# Designing a minibinder for a heme NO-binding domain

The target is a heme NO-binding domain-containing protein from Rhodobiaceae: MKGIVFTEFLEMVDSCMSPEMTEKLIDQCNLPSGGAYTTVGTYDHAEIIALVGALSRETGMPVSDLVRAFGAHLFSRFVALYPKFFEVEDLFAFLESIDSRVHVDVRKLYPDAELPRVECSRAHDNHLAVHYRSGRAMGDLAEGLISSAIEHFGEDVALERQDLSGGAEQYVRFDLVRRSGS

The starting design is a 69-residue minibinder: GLESIFEELEENENPEVVRLNIEIAREVIRILAAQGWSDDEIVEFFEEPGSAELSAGTAYFTMALLDPQ

In silico complex, binder last:
Amino acid sequence: MKGIVFTEFLEMVDSCMSPEMTEKLIDQCNLPSGGAYTTVGTYDHAEIIALVGALSRETGMPVSDLVRAFGAHLFSRFVALYPKFFEVEDLFAFLESIDSRVHVDVRKLYPDAELPRVECSRAHDNHLAVHYRSGRAMGDLAEGLISSAIEHFGEDVALERQDLSGGAEQYVRFDLVRRSGS
Amino acid sequence: GLESIFEELEENENPEVVRLNIEIAREVIRILAAQGWSDDEIVEFFEEPGSAELSAGTAYFTMALLDPQ
Repeated sequence: MKGIVFTEFLEMVDSCMSPEMTEKLIDQCNLPSGGAYTTVGTYDHAEIIALVGALSRETGMPVSDLVRAFGAHLFSRFVALYPKFFEVEDLFAFLESIDSRVHVDVRKLYPDAELPRVECSRAHDNHLAVHYRSGRAMGDLAEGLISSAIEHFGEDVALERQDLSGGAEQYVRFDLVRRSGS
Repeated sequence: GLESIFEELEENENPEVVRLNIEIAREVIRILAAQGWSDDEIVEFFEEPGSAELSAGTAYFTMALLDPQ
């Protein structure tokens, strides 16, 4: 897992809760990294599980709610860091632009890796399906991101989630349905 | 060369964005060079989307959300 996941998670805890909470999580978890992450370093997935679990215990919030909140945090970071990505006509154009861009660059960067797959399909002009497939259970993260995108574009869009996982791979389908005249 | 990538990334007014994009760009360069890409091919990779910042942002998205191994 790339260090940016950890640095962004700890930044969320710092800013949305407190630096004292961040220290408390690091002290509780006995992390091999010591809680010191570089953006592009690689770290064990067990460390993010431990940090999220510790935050769930300290706050009483379910892990699913914390992961969705992290998705919302990452979305706000994308808006702040990379505003040009949001120079598109509408929400569906945005999601489709991310899908196409990610497919091109991901295959160049990681040609031999088995990566999570994110695919958009347009059922019709007011209905976008987003298909998420991964060996990791990251459907709550994707939901947080998509929900924040809906809010950012201000469109009247209903979001429905179907967990369609079978076997070891998680499969989550999101249906985004725009009301006519939105 | 490769220095043109960093020169473009350093044009951003926000020092946090500059530092992040430089870190990401170094990792992308390392990955592509390890695959045998020439410096000219790597520069083209960063220029093709229209700016080095768009390439860095796509790599950020990939690293944060797709959990590449």

The site on the target combines nonpolar side chains, including Leu74, Phe78 and Leu145, with charged ones such as Lys2, Arg101, Asp105 and Lys108. The binder meets it mainly through its second and fourth helices.

All structures here are computed, and every change in binding is a model's prediction rather than a measurement. Each variant is built on, and compared with, the incumbent, the best design so far.

## Helix 4 and its flanking loops

What does Y60Q+L65F do to helix 4? The variant is predicted to bind far worse. Binder Gln60 hydrogen-bonds to target Tyr82 but gives up the tyrosine's contact with target Leu81, while binder Phe65 adds target Leu141 to its neighbors. Losing the ring at 60 may outweigh that gain, though the paired mutations cannot be separated here.

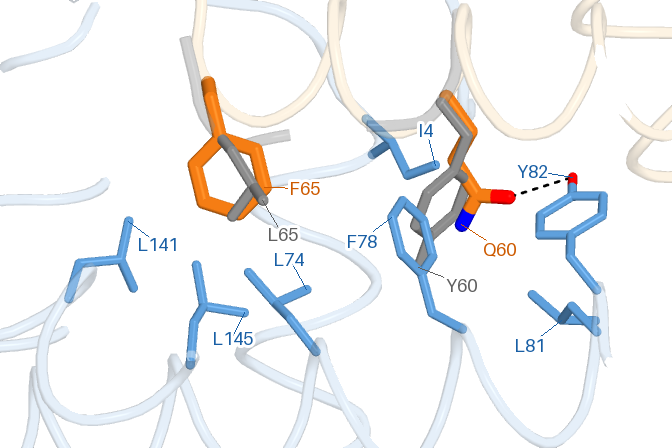
Y60Q+L65F near target Phe78, Tyr82 and Leu141, with old side chains gray, new ones orange and target residues blue. These views use one predicted model apiece and draw its polar contacts as dashes; a bond that most other predictions lack is treated as absent in the text.

How does E48A+D67A, which removes acids from helix 3 and the tail, compare? Predicted binding is about the same. The salt bridges from binder Glu48 to target Lys108 and from binder Asp67 to target Arg136 both disappear, so neither seems essential in this design. The starting design remains the incumbent.

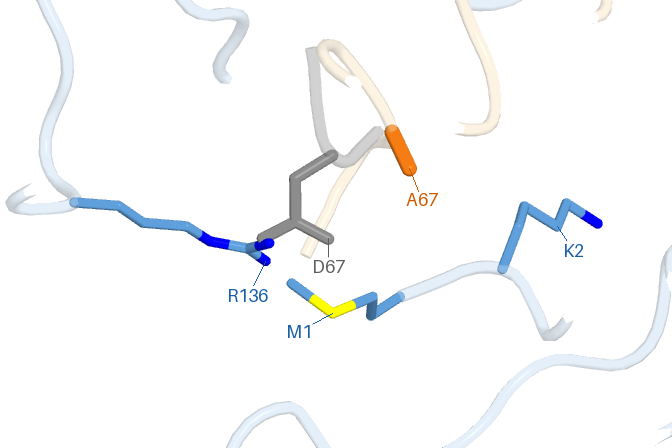
D67A with target Met1, Lys2 and Arg136.

What about P49H+L54E, in helix 4 and the loop before it? This is a better predicted binder and becomes the incumbent. Binder Pro49 only grazes target Arg101, whereas His49 hydrogen-bonds to it through the backbone and also to target Asp105. Binder Glu54 keeps leucine's contact with target Phe85 and forms a salt bridge with target Arg101. Polar groups plausibly suit this charged patch, though either mutation could supply the gain.

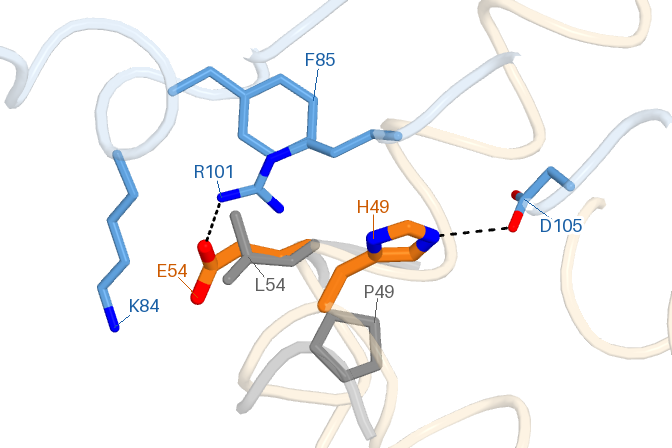
P49H+L54E beside target Lys84, Phe85, Arg101 and Asp105.

How does helix 4 respond to E53P+F61Q? Predicted binding is far worse. Binder Gln61 loses the phenylalanine's contact with target Ile98, and Pro53 hardly reaches target Tyr82. An amide is probably a poor substitute on this oily surface, and proline may also disturb the helix.

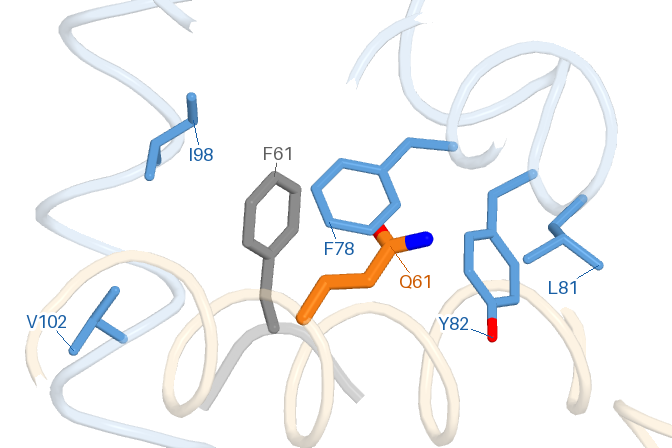
F61Q among target Phe78, Tyr82 and Ile98.

And T62Y+M63H, midway along the same helix? The variant is predicted to bind worse. Binder Tyr62 retains target Val106 and Tyr110 but loses threonine's contact with target Asp105, while binder His63 reaches target Tyr110. Binder His49 also loses its backbone bond to target Arg101, so the added bulk may shift the fit.

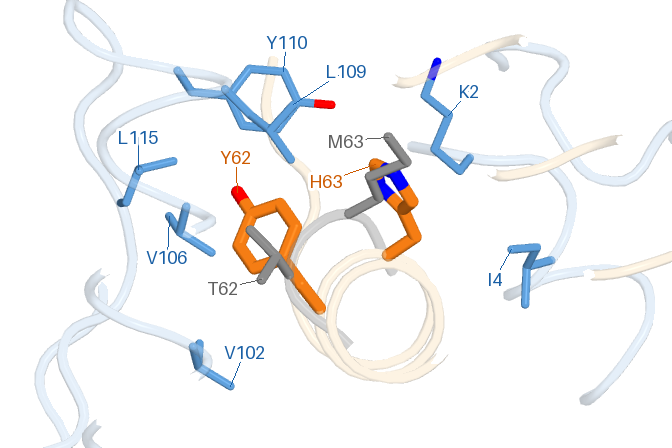
T62Y+M63H near target Lys2, Val106 and Tyr110.

## Helix 2 and the C-terminal end

What follows from Q35V+T62F, in helices 2 and 4? This is a far poorer predicted binder. Binder Gln35 hydrogen-bonds to the backbone of target Lys108 and Leu109, which valine's side chain cannot do. Binder Phe62 reaches target Leu115 but, like Tyr62, leaves target Asp105. Both the lost bonds and a large ring at 62 are plausible costs.

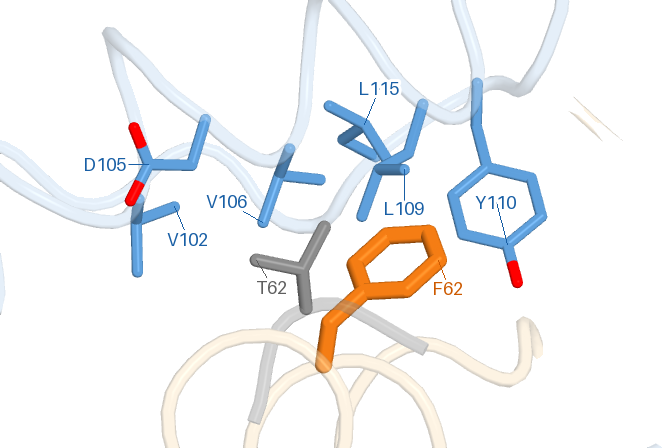
T62F with target Asp105, Val106, Tyr110 and Leu115.

Does G57A+Q69R, in helix 4 and at the chain's end, change the picture? Predicted binding stays roughly level, and the incumbent stands. Binder Ala57 settles against target Tyr82 and Phe85, and binder Arg69 hydrogen-bonds to target Met1, Thr42 and Arg136. Bonds made by a presumably mobile terminus may be worth little.

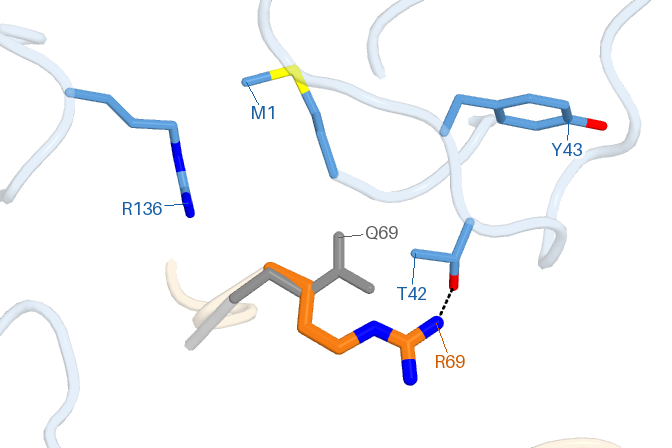
Q69R beside target Met1, Thr42 and Arg136.

What happens when V28Y+L66Y puts a tyrosine into each of these helices? The variant is a comparable predicted binder and is not kept. Binder Tyr28 touches target Leu109 just as valine does, while binder Tyr66 trades target Val102 for Val106, Tyr110 and Leu115. The rings seem to fit without adding much.

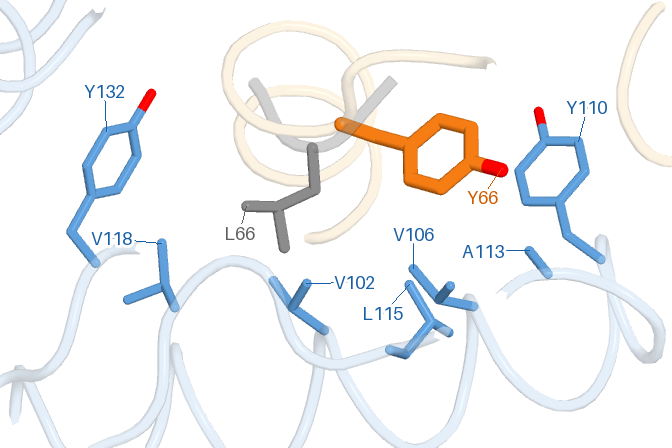
L66Y among target Val102, Val106, Tyr110 and Leu115.

How does N21L+P68F fare, in helix 2 and the tail? It is predicted to bind far worse. Binder Leu21 loses asparagine's hydrogen bond to target Tyr82 and finds no stable partner. Binder position 68 moves from target Tyr110 to Val5, Met138 and Leu141, and several binder contacts with target Arg101 vanish, suggesting a wider rearrangement.

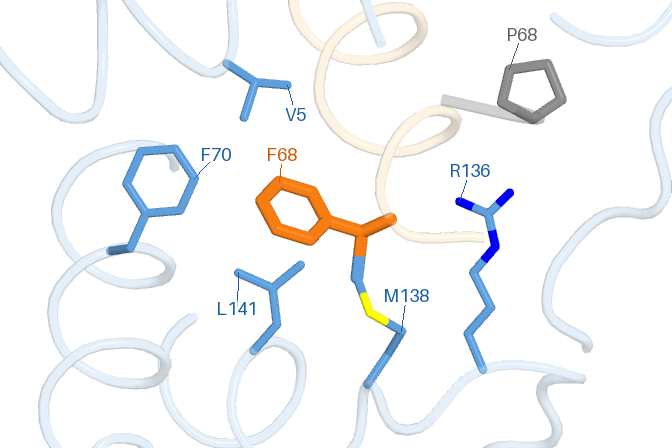
P68F with target Val5, Met138 and Leu141, the old binder laid onto the new pose.

## Around the target's N-terminus

What does A59Y+M63H bring to the middle of helix 4? The variant is predicted to bind better and takes over as incumbent. Binder position 59 exchanges a backbone bond to target Asp105 for ring contacts with target Ile4 and Val40. Binder His63 stays against target Lys2 and hydrogen-bonds to target Tyr110. Since His63 also appears in a poorer variant, its value may depend on its neighbors, or Tyr59 may provide the gain.

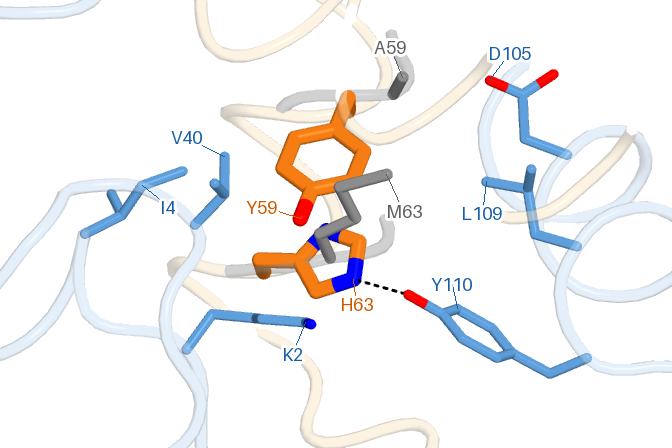
A59Y+M63H near target Lys2, Ile4, Val40 and Tyr110.

What of E54D+D67K, in helix 4 and the tail? It is a poorer predicted binder. The shorter binder Asp54 keeps target Phe85 but loses target Lys84 and the salt bridge to Arg101, so reach may matter here. Binder Lys67 only brushes target Met1 and Arg117, where its positive charge may be unwelcome.

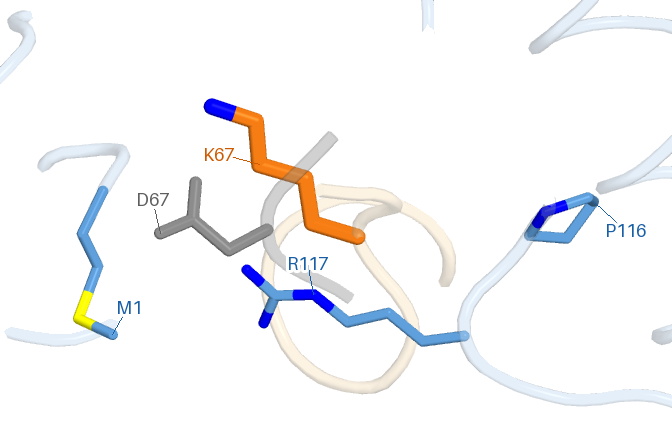
D67K beside target Met1 and Arg117.

How does I24Y+A56L, enlarging side chains in helices 2 and 4, turn out? Predicted binding is far worse. Binder Tyr24 lies against target Ile4, Thr39 and Val40, while binder Tyr59 loses its hold on Ile4 and Val40. The tyrosines appear to compete for one surface. Binder Leu56, like alanine, scarcely meets target Tyr82.

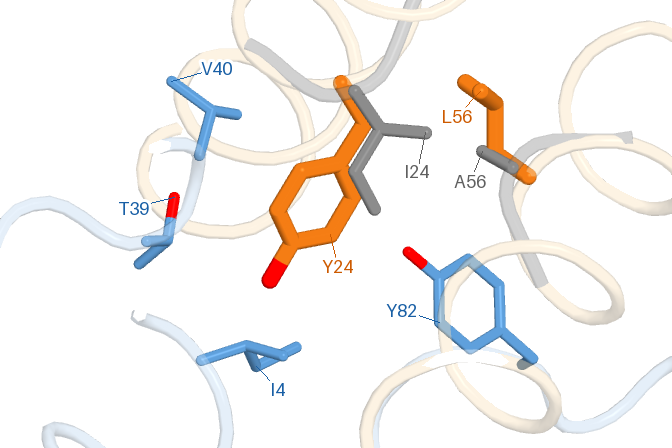
I24Y+A56L with target Ile4, Thr39, Val40 and Tyr82.

And E27D+L65F, in those same helices? This better predicted binder becomes the incumbent. Binder Asp27 preserves glutamate's salt bridge to target Lys2. Binder position 65 loses a backbone bond to target Tyr132, but its ring adds target Leu74 to Leu141 and Leu145. Fuller nonpolar packing is the likelier explanation, which also points to Y60Q as the earlier problem in Y60Q+L65F.

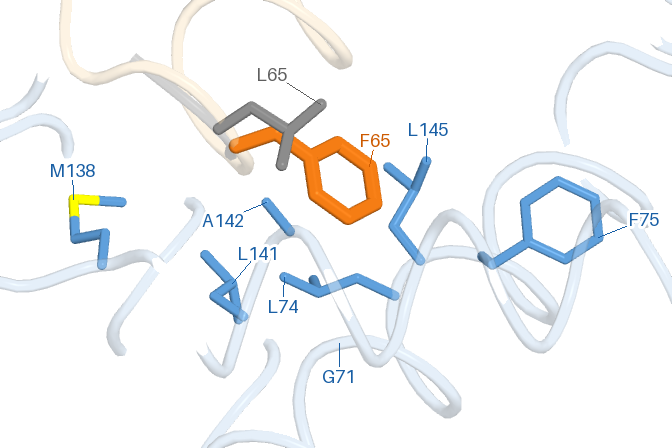
L65F among target Leu74, Leu141 and Leu145.

## Helix 4 along the target's aromatic patch

What do the new charges of H49R+G57D do, before and within helix 4? The variant is predicted to bind far worse. Binder Arg49 forms a salt bridge with target Asp105 but loses histidine's contacts with target Arg101. Binder Asp57 presses against target Phe78, Tyr82 and Phe85, and binder Glu54 no longer rests on Phe85. Burying a carboxylate among these rings is probably costly.

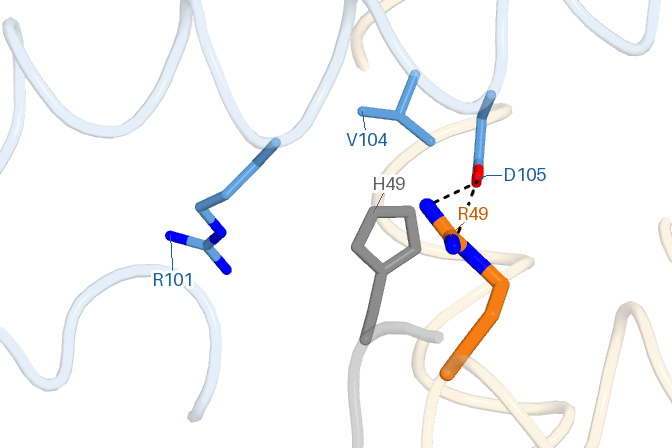
H49R beside target Arg101, Val104 and Asp105.

What if A56G+D67G places glycines in helix 4 and the tail? Predicted binding is worse. Binder position 56 loosens its contact with target Tyr82, and position 67 releases target Met1 and Arg136. Because alanine at 67 is tolerated in an earlier variant, glycine's flexibility or the loss at 56 may matter more than the missing salt bridge.

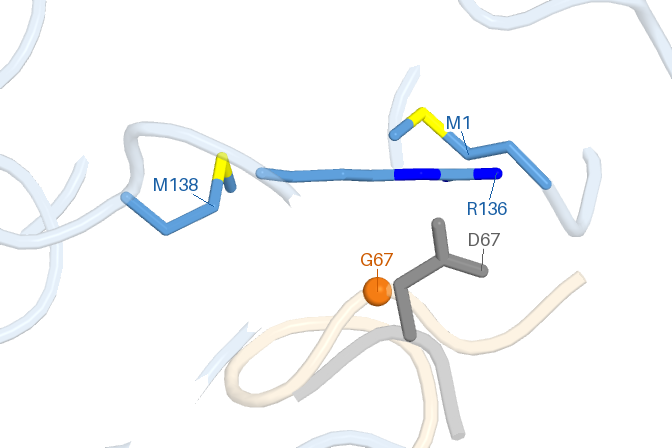
D67G with target Met1, Arg136 and Met138.

How does L20A+Y60N compare, with smaller side chains in helices 2 and 4? It is a far poorer predicted binder. Both binder positions lose target Leu81. Binder Asn60 hydrogen-bonds to target Tyr82 but gives up target Ile4 and the tyrosine's bond to Glu8. As with glutamine, an amide seems unable to replace the ring.

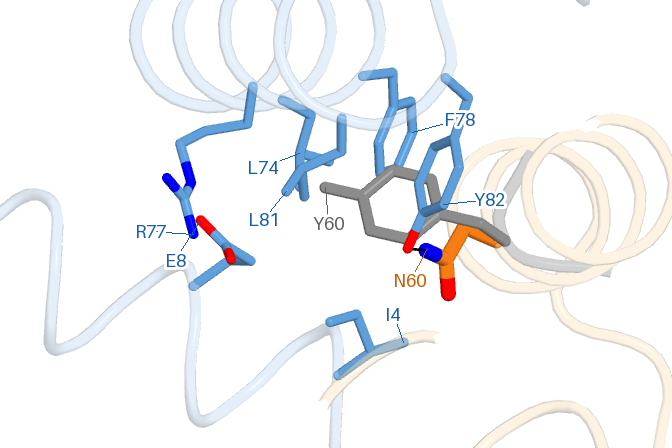
Y60N near target Ile4, Glu8, Leu81 and Tyr82.

Where does E54L+A64E, both in helix 4, leave the design? Predicted binding is little changed, so the incumbent stays. Binder Leu54 keeps target Lys84 and Phe85 without salt bridges, suggesting that length matters more than charge there. Binder Glu64 reaches target Ile4 and Val5 but sits near the like-charged target Glu8, so gains and losses may cancel.

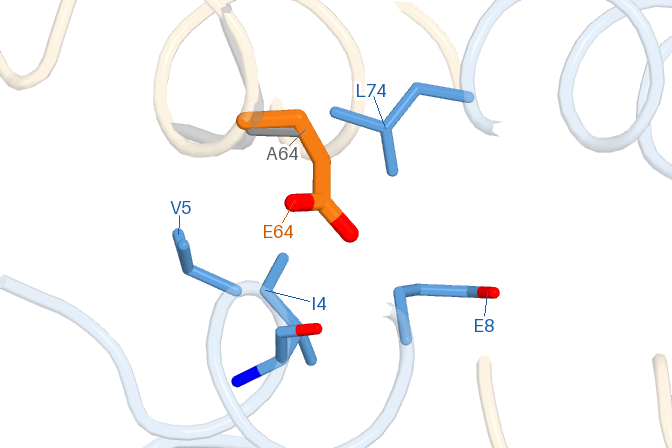
A64E among target Ile4, Val5, Glu8 and Leu74.

What does E53M+Y60L make of helix 4? The variant is predicted to bind far worse. Binder position 53 makes only glancing contact before and after. Binder Leu60 keeps target Ile4 and Phe78 but loses Glu8, Leu81 and Tyr82, so being nonpolar is apparently not enough at 60.

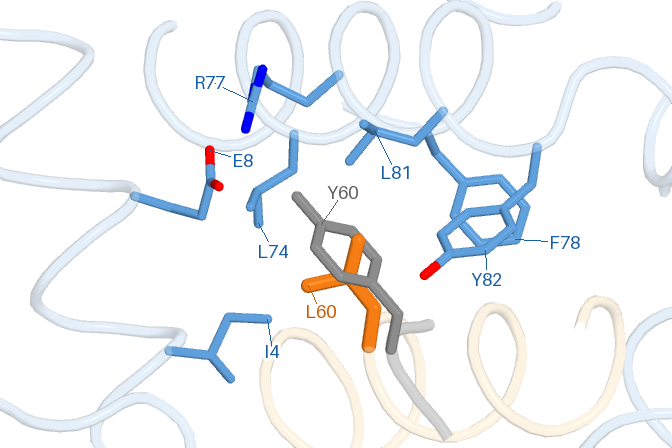
Y60L with target Ile4, Glu8, Phe78, Leu81 and Tyr82.

## What this target wants

The best design carries E27D+P49H+L54E+A59Y+M63H+L65F. It is a far better predicted binder than the start, with a confidently modelled interface.

Its sequence is: GLESIFEELEENENPEVVRLNIEIARDVIRILAAQGWSDDEIVEFFEEHGSAEESAGTYYFTHAFLDPQ

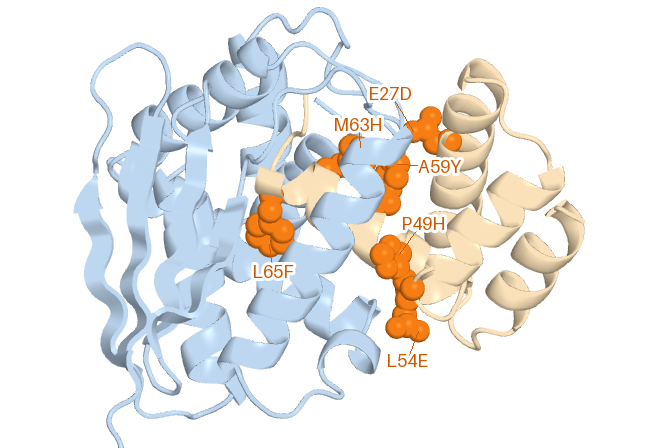
The final complex, with the target pale blue, the binder pale orange and side chains that differ from the start as orange spheres.

Because the mutations come in pairs, these preferences are inferences. The predictions favor an aromatic core on binder helix 4: Tyr59 against target Ile4 and Val40, Tyr60 spanning target Glu8 to Tyr82, Phe61 on target Phe78 and Ile98, and Phe65 among target Leu74, Leu141 and Leu145. Binder Tyr60 has the strongest case, since every variant replacing it is predicted to bind far worse.

Around that core, they favor hydrogen-bonding side chains on the binder: Asn21 for target Tyr82, Gln35 for the backbone of target Lys108 and Leu109, His49 for target Arg101 and Asp105, and His63 for target Tyr110. Binder position 27 keeps an acid facing target Lys2, and 54 suits glutamate or leucine, long enough to reach target Lys84.

On the binder, the predictions argue against large rings at 24, 62 and 68, an acid at 57, an amide at 60 or 61, and proline or new glycine in helix 4. Extra contacts alone do not ensure better predicted binding, especially when they displace existing ones.